Biochemist: The target is a DUF4351 domain-containing protein from Chroococcales, possibly just one domain of it.

Target sequence: MERGKEIGELRGMERGKEIGVLEKSRDAIKTVLTVRFGEISSEIEEIIGKMTNPTILEELLKLAATANSLAEFRQSLARIQ

Starting nanobody, numbered sequentially: QVQLVESGGGLVQAGGSLRLSCAASGSISSNAPMGWYRQAPGKQRELVAAIFIGGIIVYADSVKGRFTLSRDNAKNTVYLQMNSLKPEDTAVYYCNVQDGGEYWGQGTQVTVSS

In silico complex, binder last:
Amino acid sequence: MERGKEIGELRGMERGKEIGVLEKSRDAIKTVLTVRFGEISSEIEEIIGKMTNPTILEELLKLAATANSLAEFRQSLARIQ
Amino acid sequence: QVQLVESGGGLVQAGGSLRLSCAASGSISSNAPMGWYRQAPGKQRELVAAIFIGGIIVYADSVKGRFTLSRDNAKNTVYLQMNSLKPEDTAVYYCNVQDGGEYWGQGTQVTVSS
């Protein structure tokens, strides 16, 4: 029967949604930092790219939007790690 | 050069509602981040609500469920519907746009009396 296929399709859709949210959040953070402070270091990109908790990424986006300097953002990022 | 025209602030009793608007003049990207920040006396400026690229809308925790951000791309305008206002919402509200740089409005005062 097709029960196993239906479960697999549901898991695939949920995984795709989770990946999409993470990618959008990471892109938004990078864009905000770039507009406000210029290019960002590969260290910051790597740290953000490893994060899988969308709530933490949302907090980072808020911090990127309000930080007074890239150094301030980096300090906050270090506290979250 | 982008100019931002803010409106909708004022004095309101606690529990009341206000609607802020911010129209961006000039040519801006249709996906440029736009939103609202606020600053109360003696406090740091904080994000209230903004639309970022990818369509991500972020709210401060203190306003979730009470404030709603919306955008009219044809008018390059964002709206902030503020419901169930509290005295703690008293601040100057600033519009912000990020398009090749960062642009700020002059601010509009929101005062919520108890």

Structural biologist: Every structure and outcome here is computed, and none rests on a binding measurement.

Biochemist: The trial to start with changes binder Val58 to Phe, in CDR2. Is binding up, down or flat?

Structural biologist: Far down, by prediction. Val58 rests against the target's Glu58, Leu61 and Lys62, and with Phe the binder has no reliable placement. The ring may be too bulky.

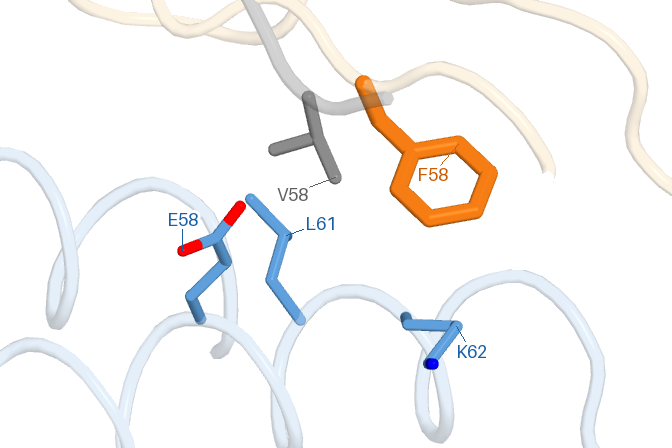
Val58 to Phe beside target Glu58, Leu61 and Lys62, with the old side chain gray, the new one orange and target residues blue. Each close-up shows one of several predicted models, with close polar atoms joined by dashes; a bond that most other predictions lack is treated as absent in the text.

Biochemist: Is binder Val58 to Thr worth pursuing?

Structural biologist: No, predicted binding is much worse, and the pose is again uncertain. Thr keeps valine's shape but trades a methyl for a hydroxyl, so the spot by target Leu61 probably needs nonpolar character as well as fit.

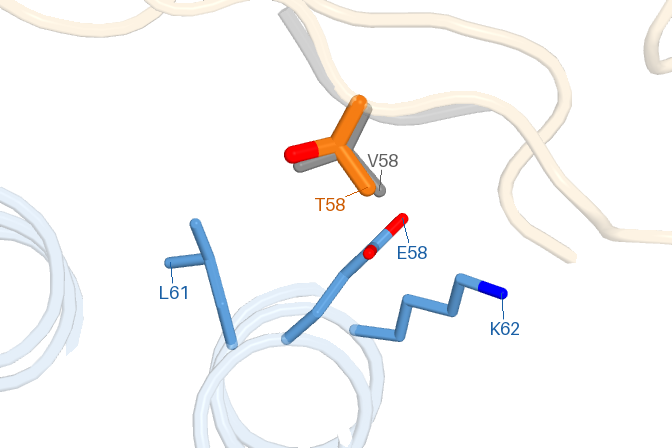
Val58 to Thr, overlaid on the earlier pose, with target Glu58, Leu61 and Lys62.

Biochemist: Rate binder Phe52 to Tyr, also in CDR2: positive, negative or null?

Structural biologist: Strongly negative for predicted affinity. Phe52 lies on target Val32, Leu61 and Ala65, while the Tyr variant has no dependable pose. A hydroxyl may sit poorly on that hydrophobic patch.

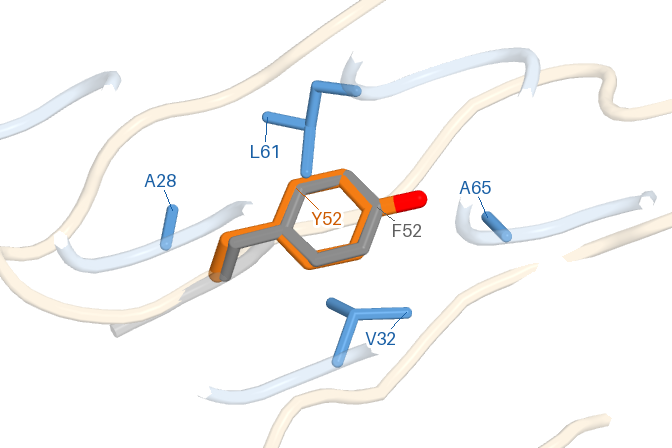
Phe52 to Tyr, overlaid on the earlier pose, with target Ala28, Val32, Leu61 and Ala65.

Biochemist: Would I regret ordering Gly54 to Asp, in the same loop?

Structural biologist: Probably; modelled binding gets far worse. Gly54 only grazes target Lys24. Asp could in principle pair with that lysine, but no convincing complex emerges. Perhaps the loop needs glycine's small size or backbone freedom.

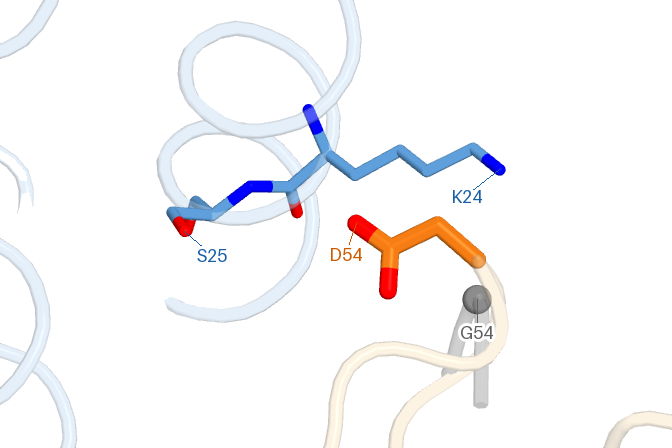
Gly54 to Asp near target Lys24 and Ser25.

Biochemist: Suppose binder Glu102, in CDR3, becomes Asp. What happens?

Structural biologist: Binding is expected to weaken. Glu102 lies against target Arg36 and forms a salt bridge with it; with Asp the pose is uncertain. The charge remains, so the shorter reach is the likely problem.

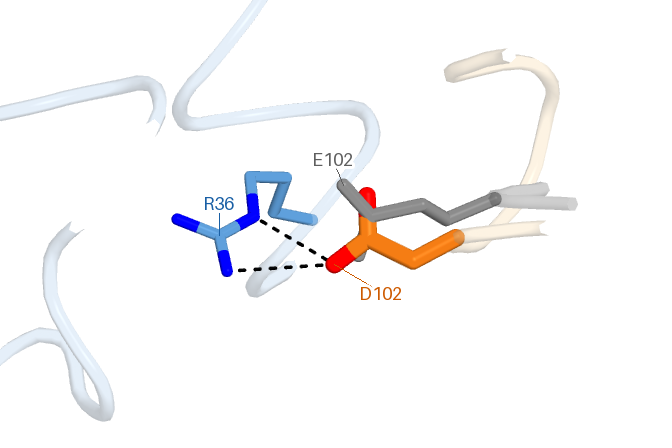
Glu102 to Asp beside target Arg36.

Biochemist: Binder Phe52 to Leu: up, down or flat?

Structural biologist: Sharply down in the prediction, with no trustworthy pose. Leu is hydrophobic too, but may not cover target Val32, Leu61 and Ala65 as a flat ring does.

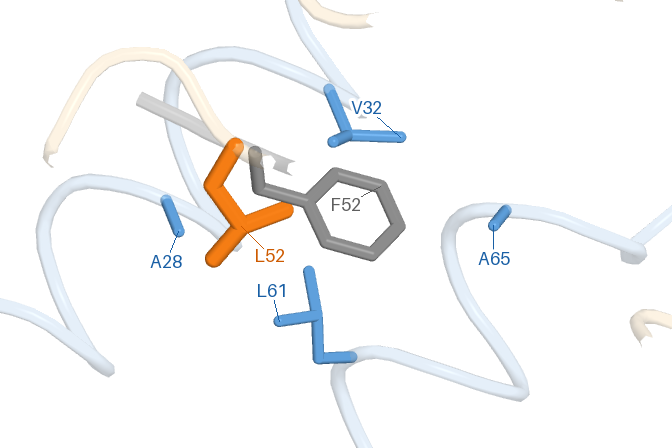
Phe52 to Leu, overlaid on the earlier pose, with target Ala28, Val32, Leu61 and Ala65.

Biochemist: Is binder Phe52 to Met worth following up?

Structural biologist: No, computed binding is far worse, and the complex is unresolved. A flexible chain apparently cannot stand in for the rigid ring on that patch.

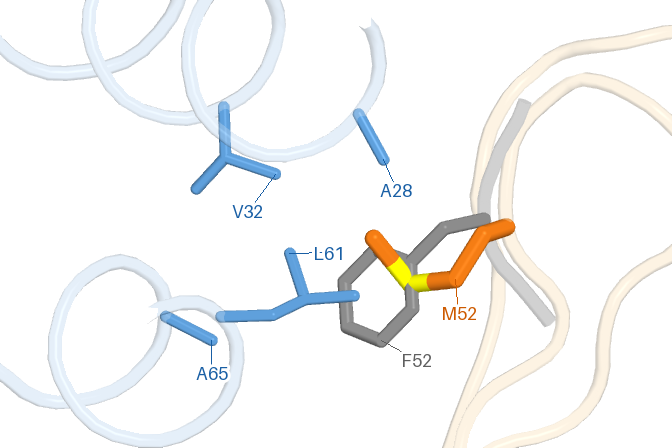
Phe52 to Met, overlaid on the earlier pose, with target Ala28, Val32, Leu61 and Ala65.

Biochemist: How would you rate Ile53 to Trp, in CDR2?

Structural biologist: Very negative, going by the prediction. Ile53 nestles against target Ala28 and Thr31, whereas Trp leaves the binder without a settled position. The indole probably needs more room than this helix surface offers. The starting sequence remains the working design.

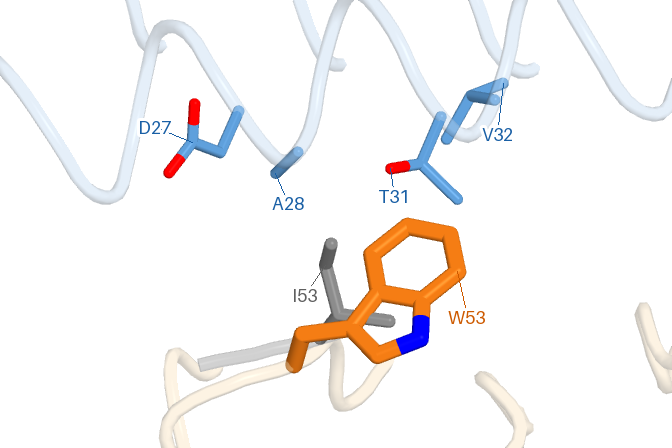
Ile53 to Trp, overlaid on the earlier pose, with target Asp27, Ala28, Thr31 and Val32.

Biochemist: Is Gln98 to Ile, in CDR3, something I'd regret ordering?

Structural biologist: No, it improves predicted binding. Gln touches target Val35, while Ile reaches both Val32 and Val35, and a nonpolar side chain plausibly suits two valines better than an amide. Binder Leu47 loses contact with target Lys62, but Ile98 enters the working design.

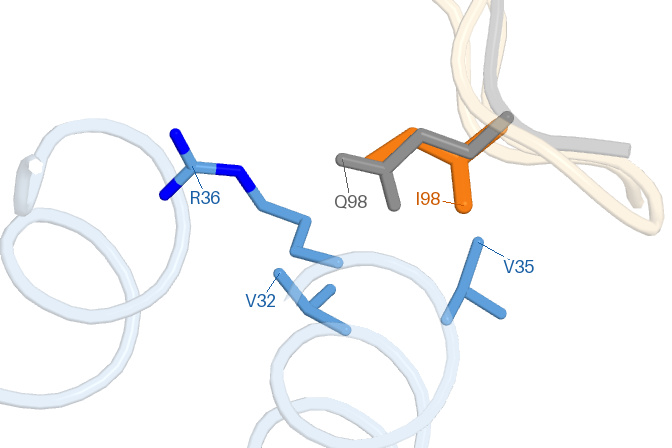
Gln98 to Ile with target Val32, Val35 and Arg36.

Biochemist: Suppose we add Ile56 to Leu, in CDR2.

Structural biologist: Binding is predicted to improve. Ile meets target Lys24 and Ser25; Leu meets Ser25 and Leu61. Binder Gly54 also gains a backbone hydrogen bond to target Lys24. The shifted branch may let the loop settle better, even though binder Asp61 now approaches the like-charged target Glu58. Leu56 is carried forward with Ile98.

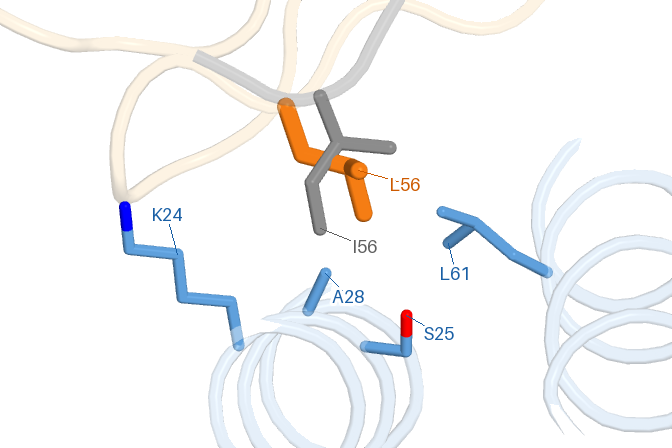
Ile56 to Leu with target Lys24, Ser25, Ala28 and Leu61.

Biochemist: On that background, is Phe52 to Tyr up, down or flat?

Structural biologist: Down in the model, though this time there is a pose. The ring keeps target Val32 and Leu61 but trades Ala65 for Ala28. Binder Leu47 regains target Lys62, yet Ile53 loses target Asp27 and Ala28, and Ile98 loses target Val32. Accommodating the hydroxyl seems to disturb the neighbouring packing.

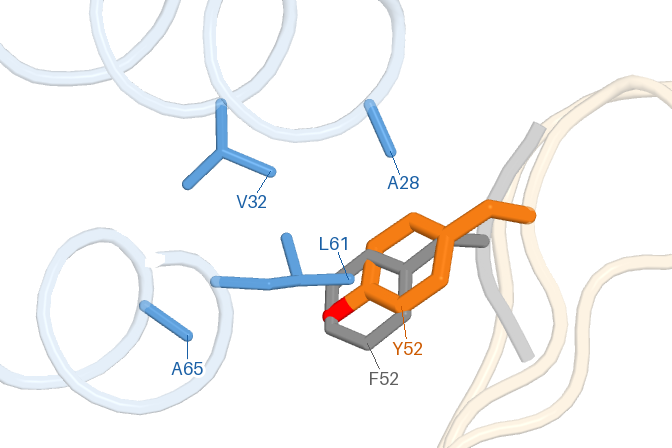
Phe52 to Tyr with target Ala28, Val32, Leu61 and Ala65.

Biochemist: Is binder Ile98 to Thr worth pursuing?

Structural biologist: No, it is predicted to bind worse. Thr holds target Val35 but lets go of Val32. Being shorter and more polar, it presumably covers the valine pair less well.

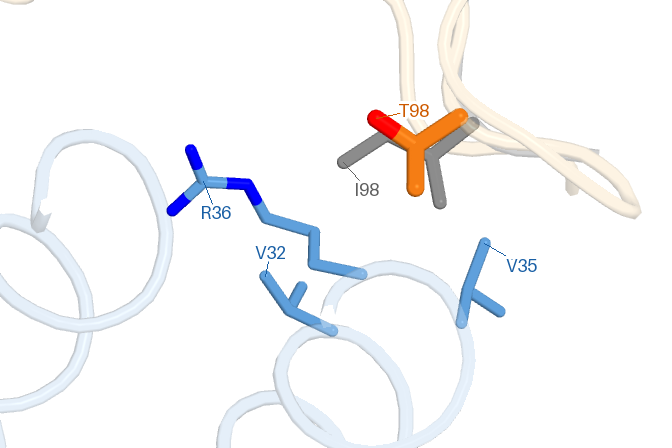
Ile98 to Thr with target Val32, Val35 and Arg36.

Biochemist: Rate binder Glu102 to Gln for affinity.

Structural biologist: Negative, the prediction says. Gln still lies against target Arg36 and hydrogen bonds to it and to the backbone of target Ala65, but the salt bridge is gone. Together with the Asp trial, this suggests that both charge and length matter.

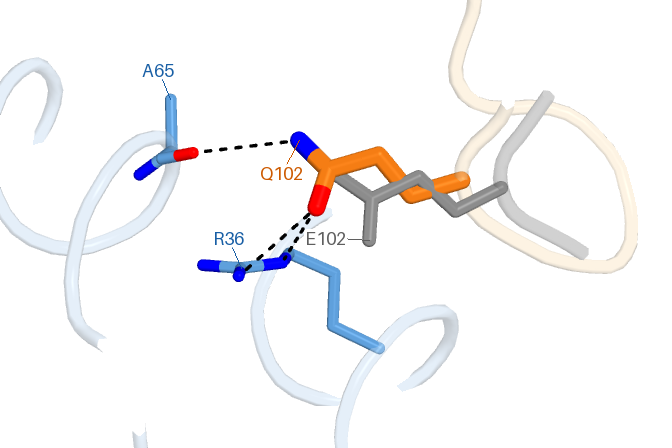
Glu102 to Gln with target Arg36 and Ala65.

Biochemist: Would I regret ordering binder Ile53 to Phe?

Structural biologist: Probably; computed binding gets worse. In the working design Ile53 touches target Asp27 and Ala28, whereas Phe finds no lasting contact, and binder Phe52 slips off target Ala65. Like Trp, the ring seems too large here.

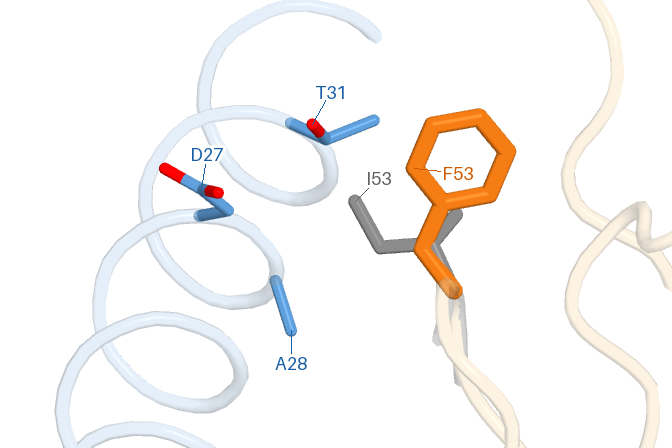
Ile53 to Phe with target Asp27, Ala28 and Thr31.

Biochemist: Suppose binder Val58 becomes Glu. What then?

Structural biologist: Binding is expected to weaken greatly. Val58 sits against target Glu58 and Lys62, and the variant has no credible pose. Repulsion from the target's glutamate, plus the lost nonpolar packing, may outweigh any attraction to the lysine.

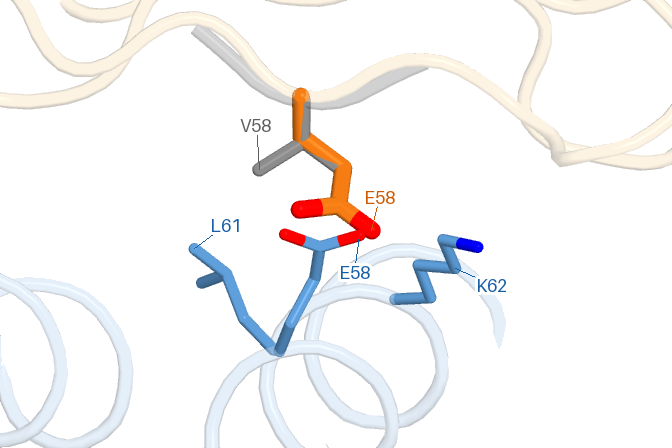
Val58 to Glu, overlaid on the earlier pose, with target Glu58, Leu61 and Lys62.

Biochemist: Binder Ile98 to Met: up, down or flat?

Structural biologist: Up, as modelled. Met keeps target Val32 and Val35 and extends to Arg36, probably because it adds reach while staying nonpolar. Binder Phe52 loses target Ala65, so that contact appears dispensable. Met98 takes Ile's place in the working design.

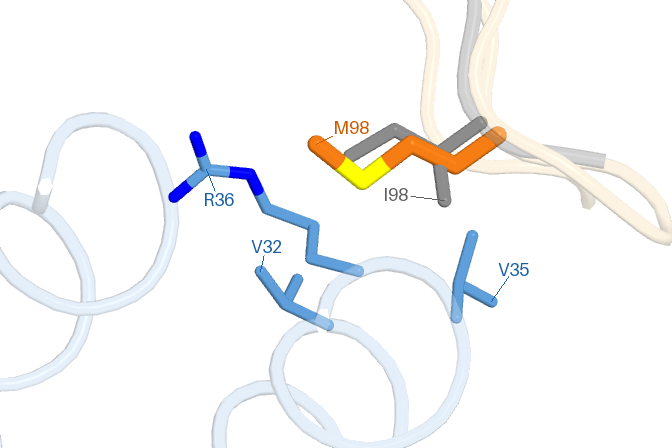
Ile98 to Met with target Val32, Val35 and Arg36.

Biochemist: Is binder Ile53 to Thr worth pursuing?

Structural biologist: Not for binding, which is predicted to stay about the same. Ile rests on target Asp27, Ala28 and Thr31, while Thr only brushes Lys24, Ala28 and Thr31. The thinner contact doesn't explain the level result, though the position may tolerate shrinking better than growing. Ile53 stays.

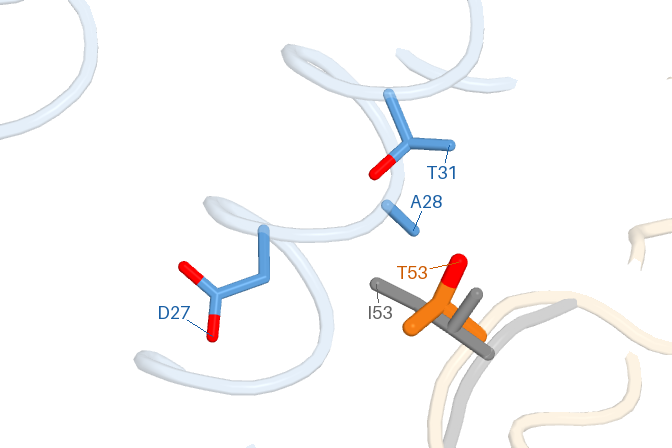
Ile53 to Thr with target Asp27, Ala28 and Thr31.

Biochemist: Which design comes out best overall?

Structural biologist: The one with two replacements, Ile56 to Leu and Gln98 to Met. Its predicted binding is far better than the starting nanobody's, and its interface is modelled with confidence.

Final sequence: QVQLVESGGGLVQAGGSLRLSCAASGSISSNAPMGWYRQAPGKQRELVAAIFIGGLIVYADSVKGRFTLSRDNAKNTVYLQMNSLKPEDTAVYYCNVMDGGEYWGQGTQVTVSS

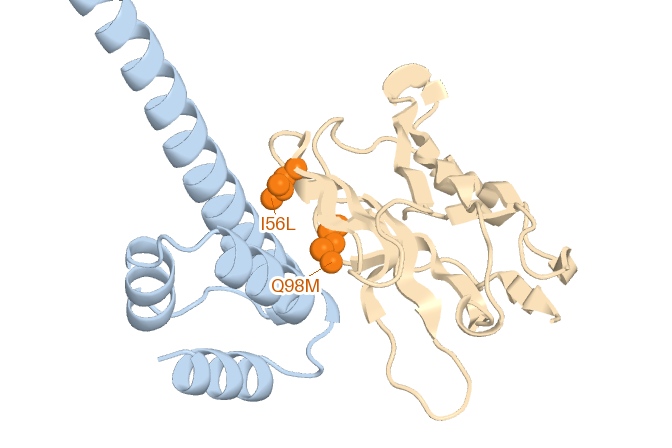
The whole final complex, with the target pale blue, the binder pale orange and the side chains that differ from the start as orange spheres.

Biochemist: So what does this target want from a binder?

Structural biologist: The predictions favor well-fitted nonpolar side chains on its helices, flanked by salt bridges. In CDR2, that means Phe52 over target Ala28, Val32 and Leu61, and compact Val58 against target Glu58 and Lys62. They also favor a modest side chain at binder position 53, Leu56 by target Ser25, and Gly54, whose backbone bonds to target Lys24. In CDR3, they favor long, nonpolar Met98 across target Val32, Val35 and Arg36, with Glu102 supplying the charge and reach for that arginine.

Other binder contacts are present but untested. Tyr37 lies on target Ala65 and Thr66, and the Tyr59 backbone bonds to target Lys62. Binder Asp61 and Lys64 form salt bridges with target Lys62 and Glu58 respectively, although each also sits near like charge.

On the binder, the predictions argue against Tyr, Leu or Met at 52, aromatic rings at 53, Asp at 54, bulk or polarity at 58, polar side chains at 98, and shortening or neutralizing Glu102.